# Interface edits in a minibinder for a SnoaL-like domain protein

The target was a SnoaL-like domain protein from Rhodobacterales. Its site was mostly strand surface, with hydrophobic patches flanked by charged side chains and loops.

Target sequence: MNPKEIMQKYFISFERGDWEDFRNLHSHNVIVHLNGIHKLSGRYSGFTDFMDNLVSKISTIFPKKFSVTPLKMINEDNEIFIHAIVLADRLEAYFAYRATIENGKIAKLWIYSDSQKLANSFQT

The starting 65-residue minibinder: MKPLSELSRPERRAVIEQQIRDLKEIRAAVARFIRLNAGNPQAVRGELEMYDAIERALARLRAKL

In silico complex, binder last:
Amino acid sequence: MNPKEIMQKYFISFERGDWEDFRNLHSHNVIVHLNGIHKLSGRYSGFTDFMDNLVSKISTIFPKKFSVTPLKMINEDNEIFIHAIVLADRLEAYFAYRATIENGKIAKLWIYSDSQKLANSFQT
Amino acid sequence: MKPLSELSRPERRAVIEQQIRDLKEIRAAVARFIRLNAGNPQAVRGELEMYDAIERALARLRAKL
């Protein structure tokens, strides 16, 4: 799979909750960063940390859907840069992503949410 | 889309030029994130790093023209 196909499957598997497929796109030692200053912001070290402490919490907060639609996706060398729109029940926001692909797996991932909108969506 | 190695020289140049234009659009979106969050320098550290990564990727793409 090329880097664009990997990231397309990332967004599809995340939206569908196909967690085995989602896990298989990442290196075991993936490093994930979420921007901002809120309860989910920070660095997640390893897929287990990322899954248990970010991904599963997003699924709990937005149980119906959390869809990410890439608007532009540009691969250069082993990096991929993405501008996307996120739609969920209390959230419509632009996100940006940067990923590094190594050995056909996501090795590093930076998620740049509209952190004010995301933090506000945690409150009902 | 075909691999770059299968394209004629003009076709390859056109693909790279489109990649440069699209990456500049992502750079503009990142710059907007930086401006919207400028009141907290720590909150934009990641966006500044992404901006710099995009600048390096642009340089690599331009070198392939």

Two binder helices lay across the target's Ile74, Phe81 and Tyr112, with salt bridges to its Lys72, Glu76 and Glu79. All structures and binding outcomes here came from computational prediction, not measurement. Each candidate was built on the best design so far, called the reference, and compared with it.

## Candidate 1: L23D and A53D

Predicted binding with L23D and A53D was far weaker than for the reference. Leu23 in helix 1 and Ala53 in helix 2 had both rested on the target's Phe81, with Ala53 also meeting Arg98. No reliable pose emerged, perhaps because carboxylates are costly to bury against an aromatic ring.

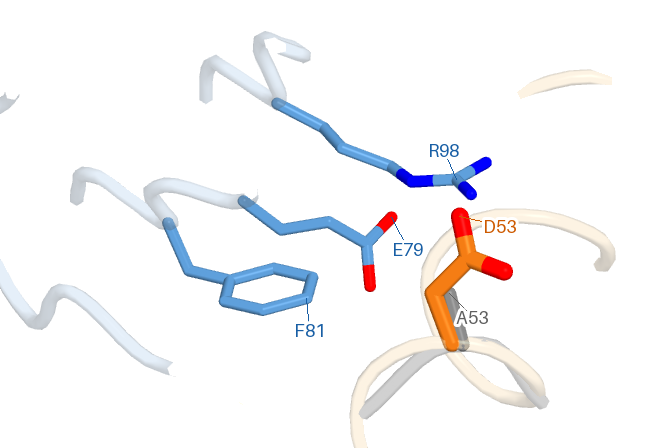
A53D laid onto the earlier pose near Glu79, Phe81 and Arg98, with the old side chain gray, the new one orange and target residues blue. These views use one predicted model apiece and draw its polar contacts as dashes; some don't hold up in repeat predictions, and the text doesn't count them.

## Candidate 2: D22F and R60Y

The D22F and R60Y pair badly underperformed the reference in the prediction. Asp22 in helix 1 had formed a salt bridge with the target's Lys72, and Arg60 in helix 2 with its Glu76 and Glu79. Neutral aromatics cannot replace those charge pairs, which may explain why the binder found no convincing placement.

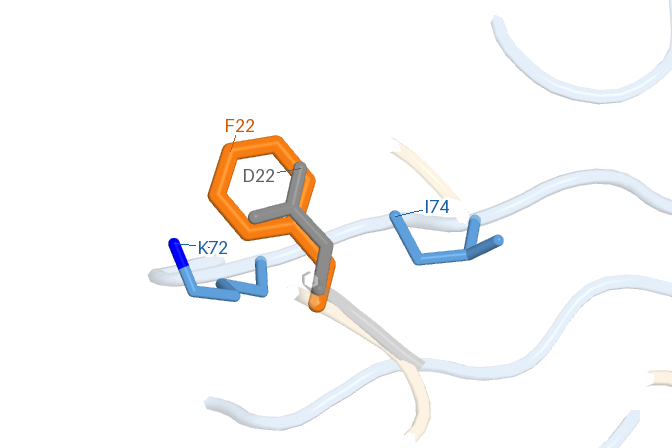
D22F laid onto the earlier pose beside the target's Lys72 and Ile74.

## Candidate 3: N40D and A57K

Swapped into the reference, N40D and A57K severely impaired modelled binding. The binder's loop residue Asn40 had only grazed the target's Ile37, while Ala57 in helix 2 sat against Glu76 and Phe81. Lysine might have been too long for that space, but the pose was too uncertain to tell.

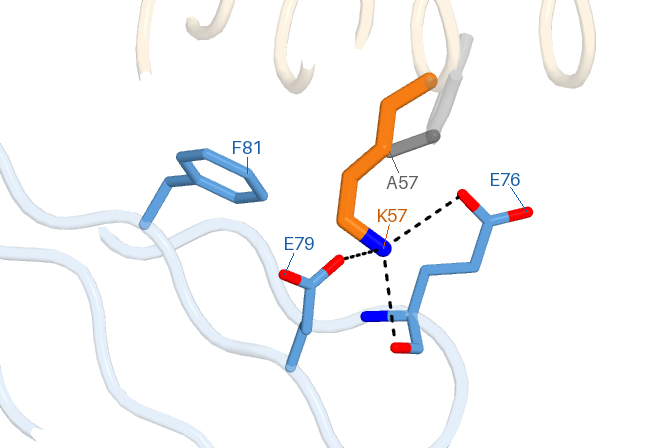
A57K with the target's Glu76, Glu79 and Phe81.

## Candidate 4: D22N, A43L and E47D

The complex bearing D22N, A43L and E47D was predicted to be looser than the reference. Asn22 still touched the target's Lys72 and Ile74 but lost the salt bridge. In helix 2, the shorter Asp47 gave up the hydrogen bond to Asn35, while Leu43 added Gly36 to its Ile37 contact. The polar losses probably outweighed the extra packing.

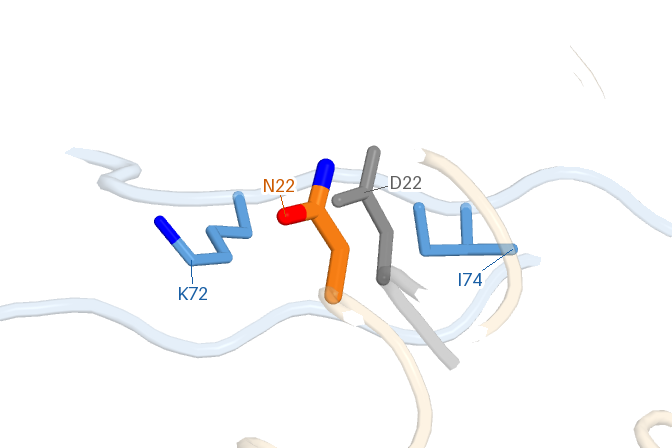
D22N beside the target's Lys72 and Ile74.

## Candidate 5: F33L and E47N

The expected consequence of F33L and E47N was stronger binding. In helix 1, Phe33 had lain against the target's Phe95 and Ala96, whereas Leu33 met Asp114. Asn47 only brushed Asn35 and Tyr112, losing the glutamate's hydrogen bond, and the binder's Gln42 gained contact with Ile37. These shifts did not clearly explain the gain, though shedding a charge may have eased burial. This became the reference.

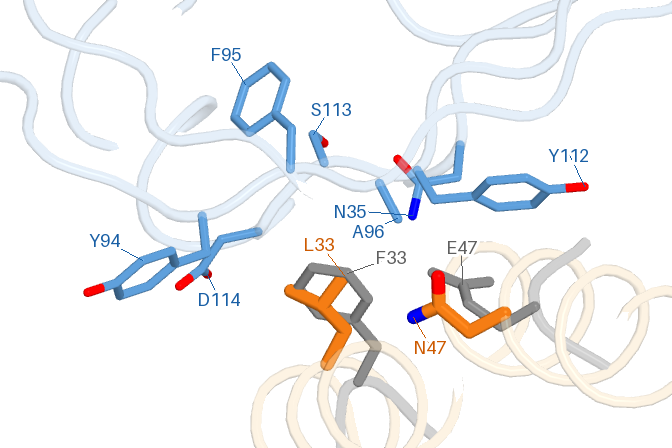
F33L and E47N among the target's Asn35, Phe95, Ala96, Tyr112 and Asp114.

## Candidate 6: I26F and N47K

Computed binding strength with I26F and N47K fell far below the reference. Ile26 in helix 1 had nestled among the target's Lys72, Ile74, Phe81 and Ile82, where a rigid ring may not fit. Lys47 put a long, charged side chain at a position near Asn35 and Tyr112. No dependable pose resulted.

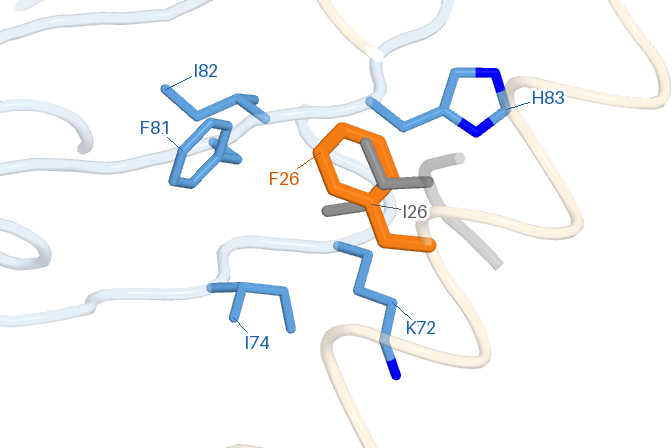
I26F among the target's Lys72, Ile74, Phe81, Ile82 and His83.

## Candidate 7: N37S, I54L and L61Q

With N37S, I54L and L61Q, predicted binding trailed the reference by a wide margin, and the binder docked differently. Ser37 in helix 1 lost the asparagine's hydrogen bond to the target's Ser115 backbone. In helix 2, position 54 moved from Phe81 to Asp114, and position 61 left Glu76 to hydrogen-bond with Ile37 and Ser115. Those new bonds apparently did not repay the lost packing.

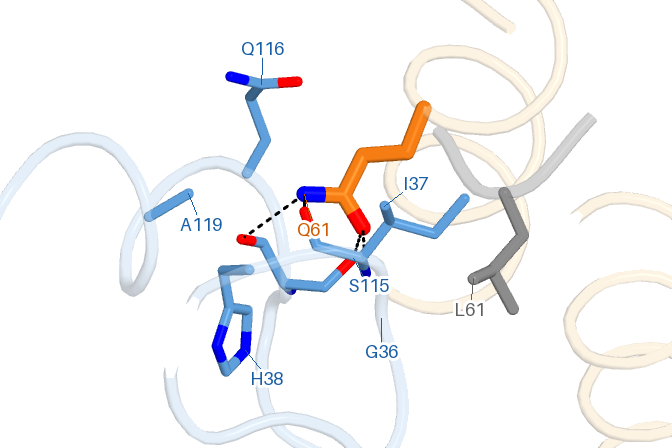
L61Q near the target's Gly36, Ile37 and Ser115, with the old binder laid onto the new pose.

## Candidate 8: E25S and I54K

Introducing E25S and I54K sharply reduced predicted binding. Glu25 in helix 1 had paired with the target's Lys72, and Ile54 had covered Phe81. Serine cannot form a salt bridge and lysine brings charge to a greasy patch, so either could account for the lack of a settled pose.

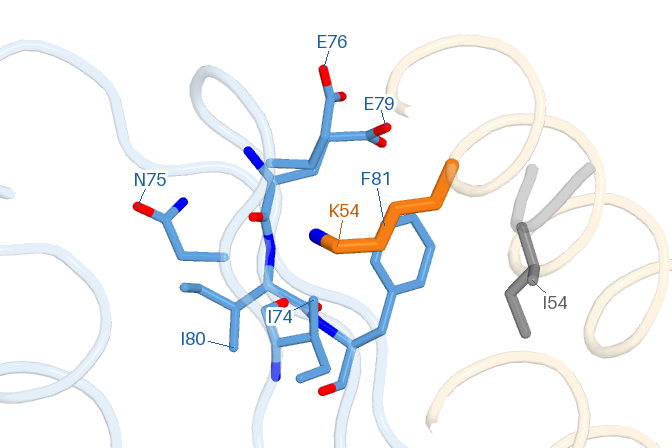
I54K laid onto the earlier pose near the target's Ile74, Glu76 and Phe81.

## Candidate 9: L36I and M50W

The complex with L36I and M50W was modelled as much looser, with no trustworthy pose. Leu36 in helix 1 had only skimmed the target's Asp114, but Met50 in helix 2 lay among Phe81, Ala96, Tyr97, Arg98 and Tyr112. Flexible methionine can follow such an uneven surface in a way tryptophan probably could not.

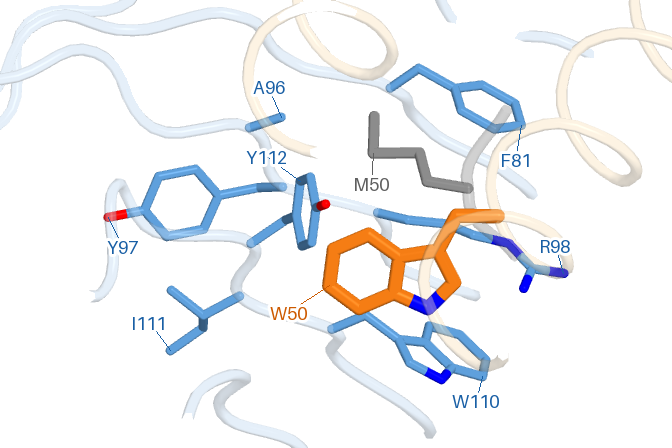
M50W among the target's Phe81, Ala96, Tyr97, Arg98 and Tyr112.

## Candidate 10: D22F, N37Y and M50W

The predicted result of D22F, N37Y and M50W was greatly weakened binding. The edits removed the charge facing the target's Lys72, the asparagine bonded to its Ser115 backbone and the methionine between its Phe81 and Tyr112. Each put in a bulky aromatic, and without a credible pose their effects could not be separated.

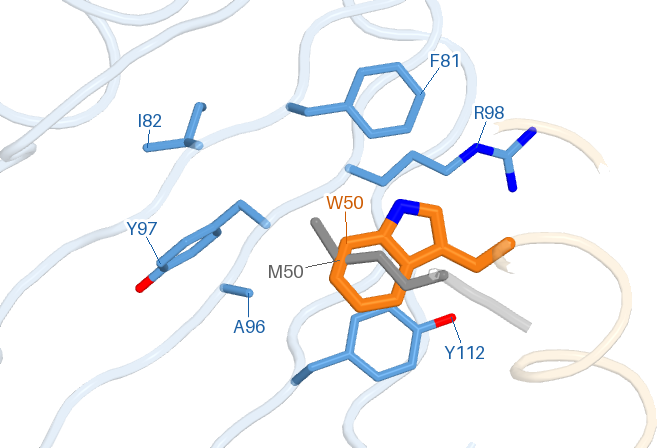
M50W with the target's Phe81, Ile82, Arg98 and Tyr112.

## Candidate 11: D22F and Q42S

Modelled affinity with D22F and Q42S was far lower than for the reference. Ser42 in helix 2 kept the glutamine's packing on the target's Gly36 and Ile37 and its backbone hydrogen bond to Gly36. Phe22 touched only Ile74. Although the binder's Glu25 now leaned on Lys72, the lost Asp22 salt bridge looked the likelier cause.

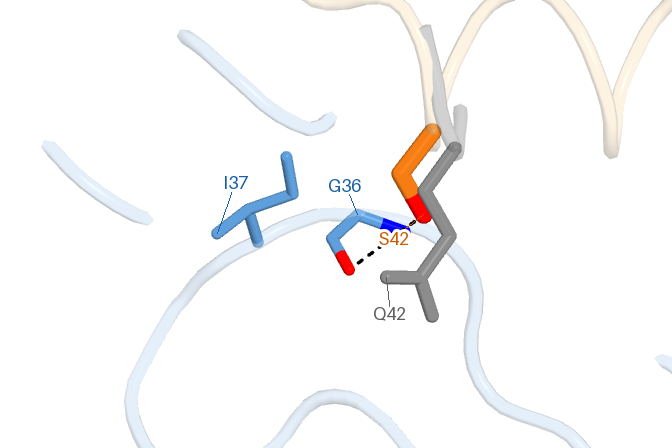
Q42S beside the target's Gly36 and Ile37.

## Candidate 12: L23F, R32L and L61A

The set L23F, R32L and L61A fared much worse than the reference in predicted binding. Phe23 added the target's Glu76 to its Ile74 and Phe81 contacts, but Leu32 in helix 1 lost a faint touch on His83, and Ala61 no longer reached Glu76. The binder's Ala57 left Phe81, and the salt bridges from Arg60 to Glu79 and Lys64 to Glu76 disappeared, suggesting that the end of helix 2 had loosened.

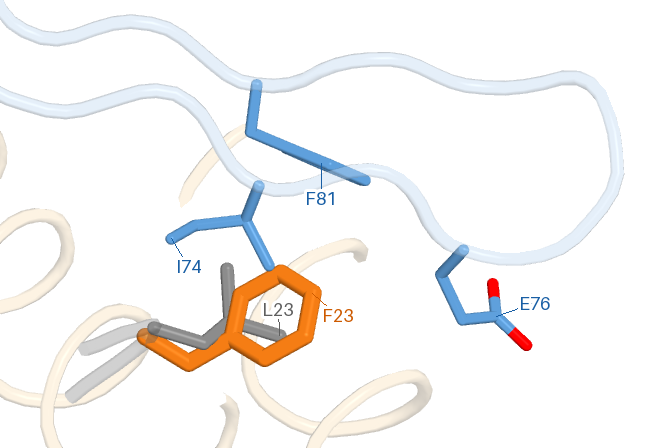
L23F with the target's Ile74, Glu76 and Phe81.

## Candidate 13: M50L and R60Y

Placed in the reference, M50L and R60Y heavily impaired computed binding and left the pose unresolved. Leucine is hydrophobic but shorter and more branched than methionine, so it may have fitted poorly between the target's Phe81 and Tyr112. Tyr60 also removed the charge that had engaged Glu76, Asp77 and Glu79.

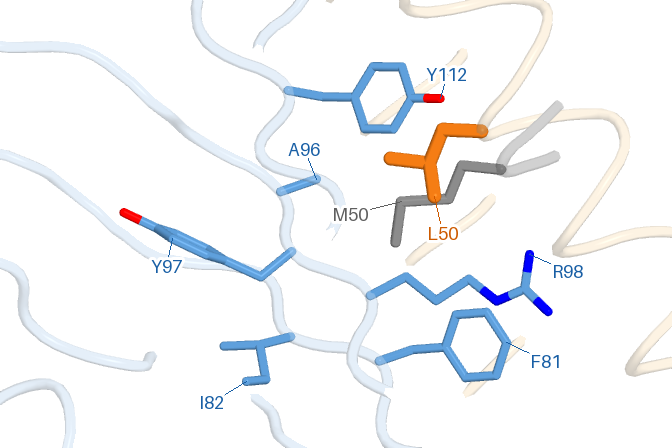
M50L among the target's Phe81, Ala96, Arg98 and Tyr112.

## Candidate 14: L33F and M50Y

A looser complex was predicted for L33F and M50Y. Phe33 touched the target's Asp114, as leucine had. Tyr50 kept most of the methionine's packing and hydrogen-bonded to the Ile82 and Tyr97 backbones. The binder's Gln19 gained contacts with Ile74 and Asn75, and Ile26 with His83, while Asn40 lost Ile37. These mostly added contacts did not explain the decline.

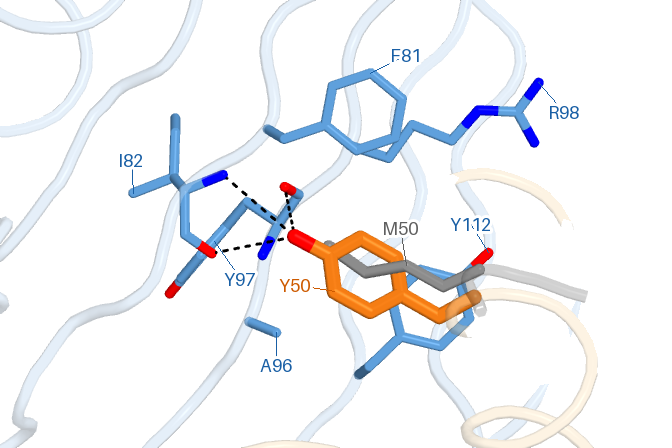
M50Y with the target's Phe81, Ile82, Tyr97, Arg98 and Tyr112.

## Candidate 15: Q19M, N37S and G46Q

The computed effect of Q19M, N37S and G46Q was strengthened binding. In helix 2, Gly46 had hardly reached the target's Tyr112, whereas Gln46 lay against Asn35 and hydrogen-bonded to the Gly36 backbone. Met19 in helix 1 stayed peripheral, Ser37 lost the bond to Ser115, and some packing on Ile37, Ile74 and Glu76 faded. Gln46 was the plausible contributor, since glutamine also favors helices more than glycine does. All three edits entered the reference.

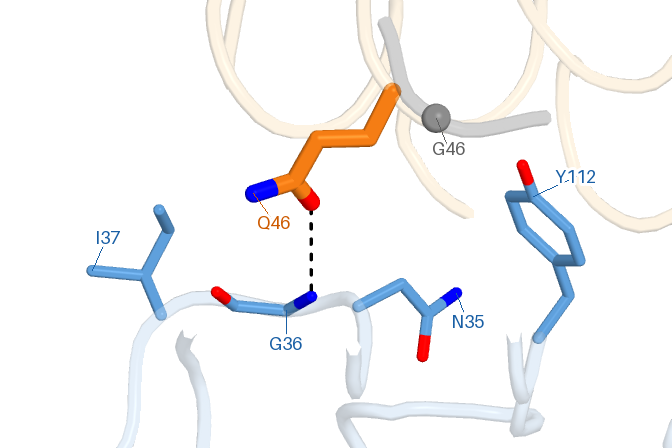
G46Q with the target's Asn35, Gly36, Ile37 and Tyr112.

## Candidate 16: Q46N, E49D and A57G

Predicted binding with Q46N, E49D and A57G was much weaker than for the reference. Each edit shortened a helix 2 residue. Asn46 no longer reached the target's Asn35 or Gly36, Gly57 lost Phe81, and Asp49 stayed marginal near Tyr112. All three replacements also have lower helix propensity, which may have compounded the loss.

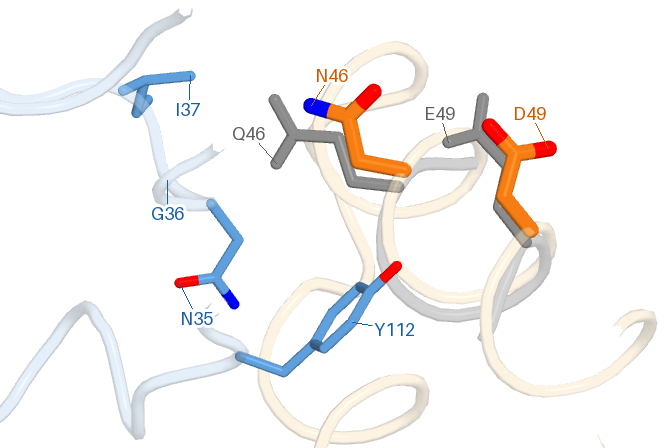
Q46N and E49D near the target's Asn35, Gly36, Ile37 and Tyr112.

## Candidate 17: V30E, L36A and M50Q

In the prediction, V30E, L36A and M50Q left the binder far behind the reference and in a different pose. In helix 1, Glu30 traded a light touch on the target's Ala96 for a hydrogen bond to Ser115, and Ala36 lost Asp114. Gln50 left Phe81 and Arg98 for the target's His33 and a backbone hydrogen bond with Tyr112. A polar amide may have been a poor substitute for methionine's hydrophobic packing.

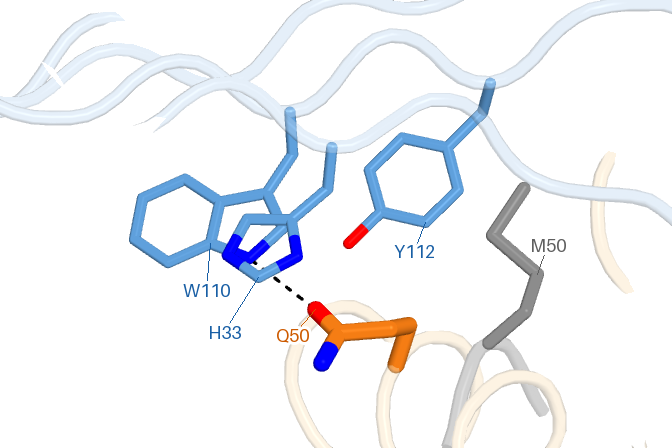
M50Q near the target's His33, Trp110 and Tyr112, with the old binder laid onto the new pose.

## Candidate 18: E17Q and A43V

Added to the reference, E17Q and A43V boosted predicted binding. Position 17 in helix 1 made no lasting target contact before or after. Ala43 had made none in this reference either, but the larger Val43 reached the target's Gly36. That packing may have helped, as may the removal of a negative charge. Both edits were kept.

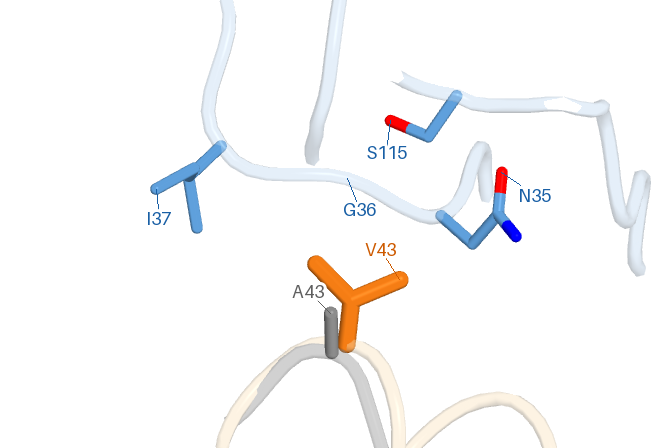
A43V beside the target's Asn35, Gly36, Ile37 and Ser115.

## What the predictions favored

Candidate 18 was the best design, carrying E17Q, Q19M, F33L, N37S, A43V, G46Q and E47N. It had a confidently modelled interface and far better predicted binding than the start.

Final sequence: MKPLSELSRPERRAVIQQMIRDLKEIRAAVARLIRLSAGNPQVVRQNLEMYDAIERALARLRAKL

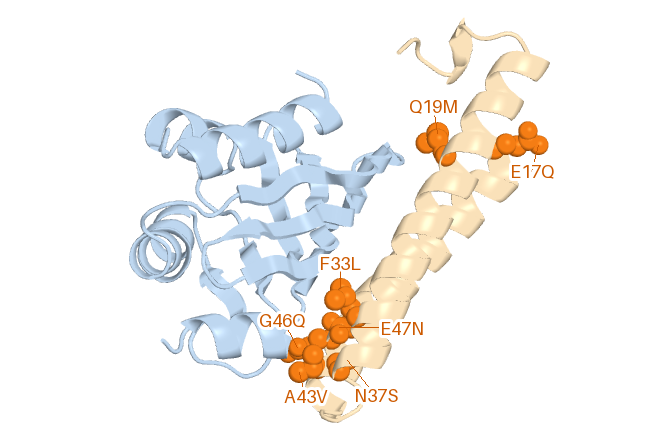
The whole final complex, with the target pale blue, the binder pale orange and side chains that differ from the start as orange spheres.

Because edits always came in groups, the preferences at single positions are inferences. The predictions favored an aliphatic core around the target's Phe81: the binder's Leu23, Ile26, Ile54 and small Ala57, with flexible Met50 spanning to Arg98 and Tyr112. Around it they favored complementary charges, with Asp22 and Glu25 facing Lys72, Arg60 facing Glu76 and Glu79, and Lys64 facing Glu76.

Along the target's Asn35 to Ile37 loop, they favored the binder's neutral amides Gln46 and Asn47 for hydrogen bonding and compact Val43 for packing, with Leu33 nearby against Tyr112 and Asp114. They disfavored designs that put charges or bulky rings into the core, replaced Met50, removed the flanking salt bridges or trimmed the contacting side chains of helix 2.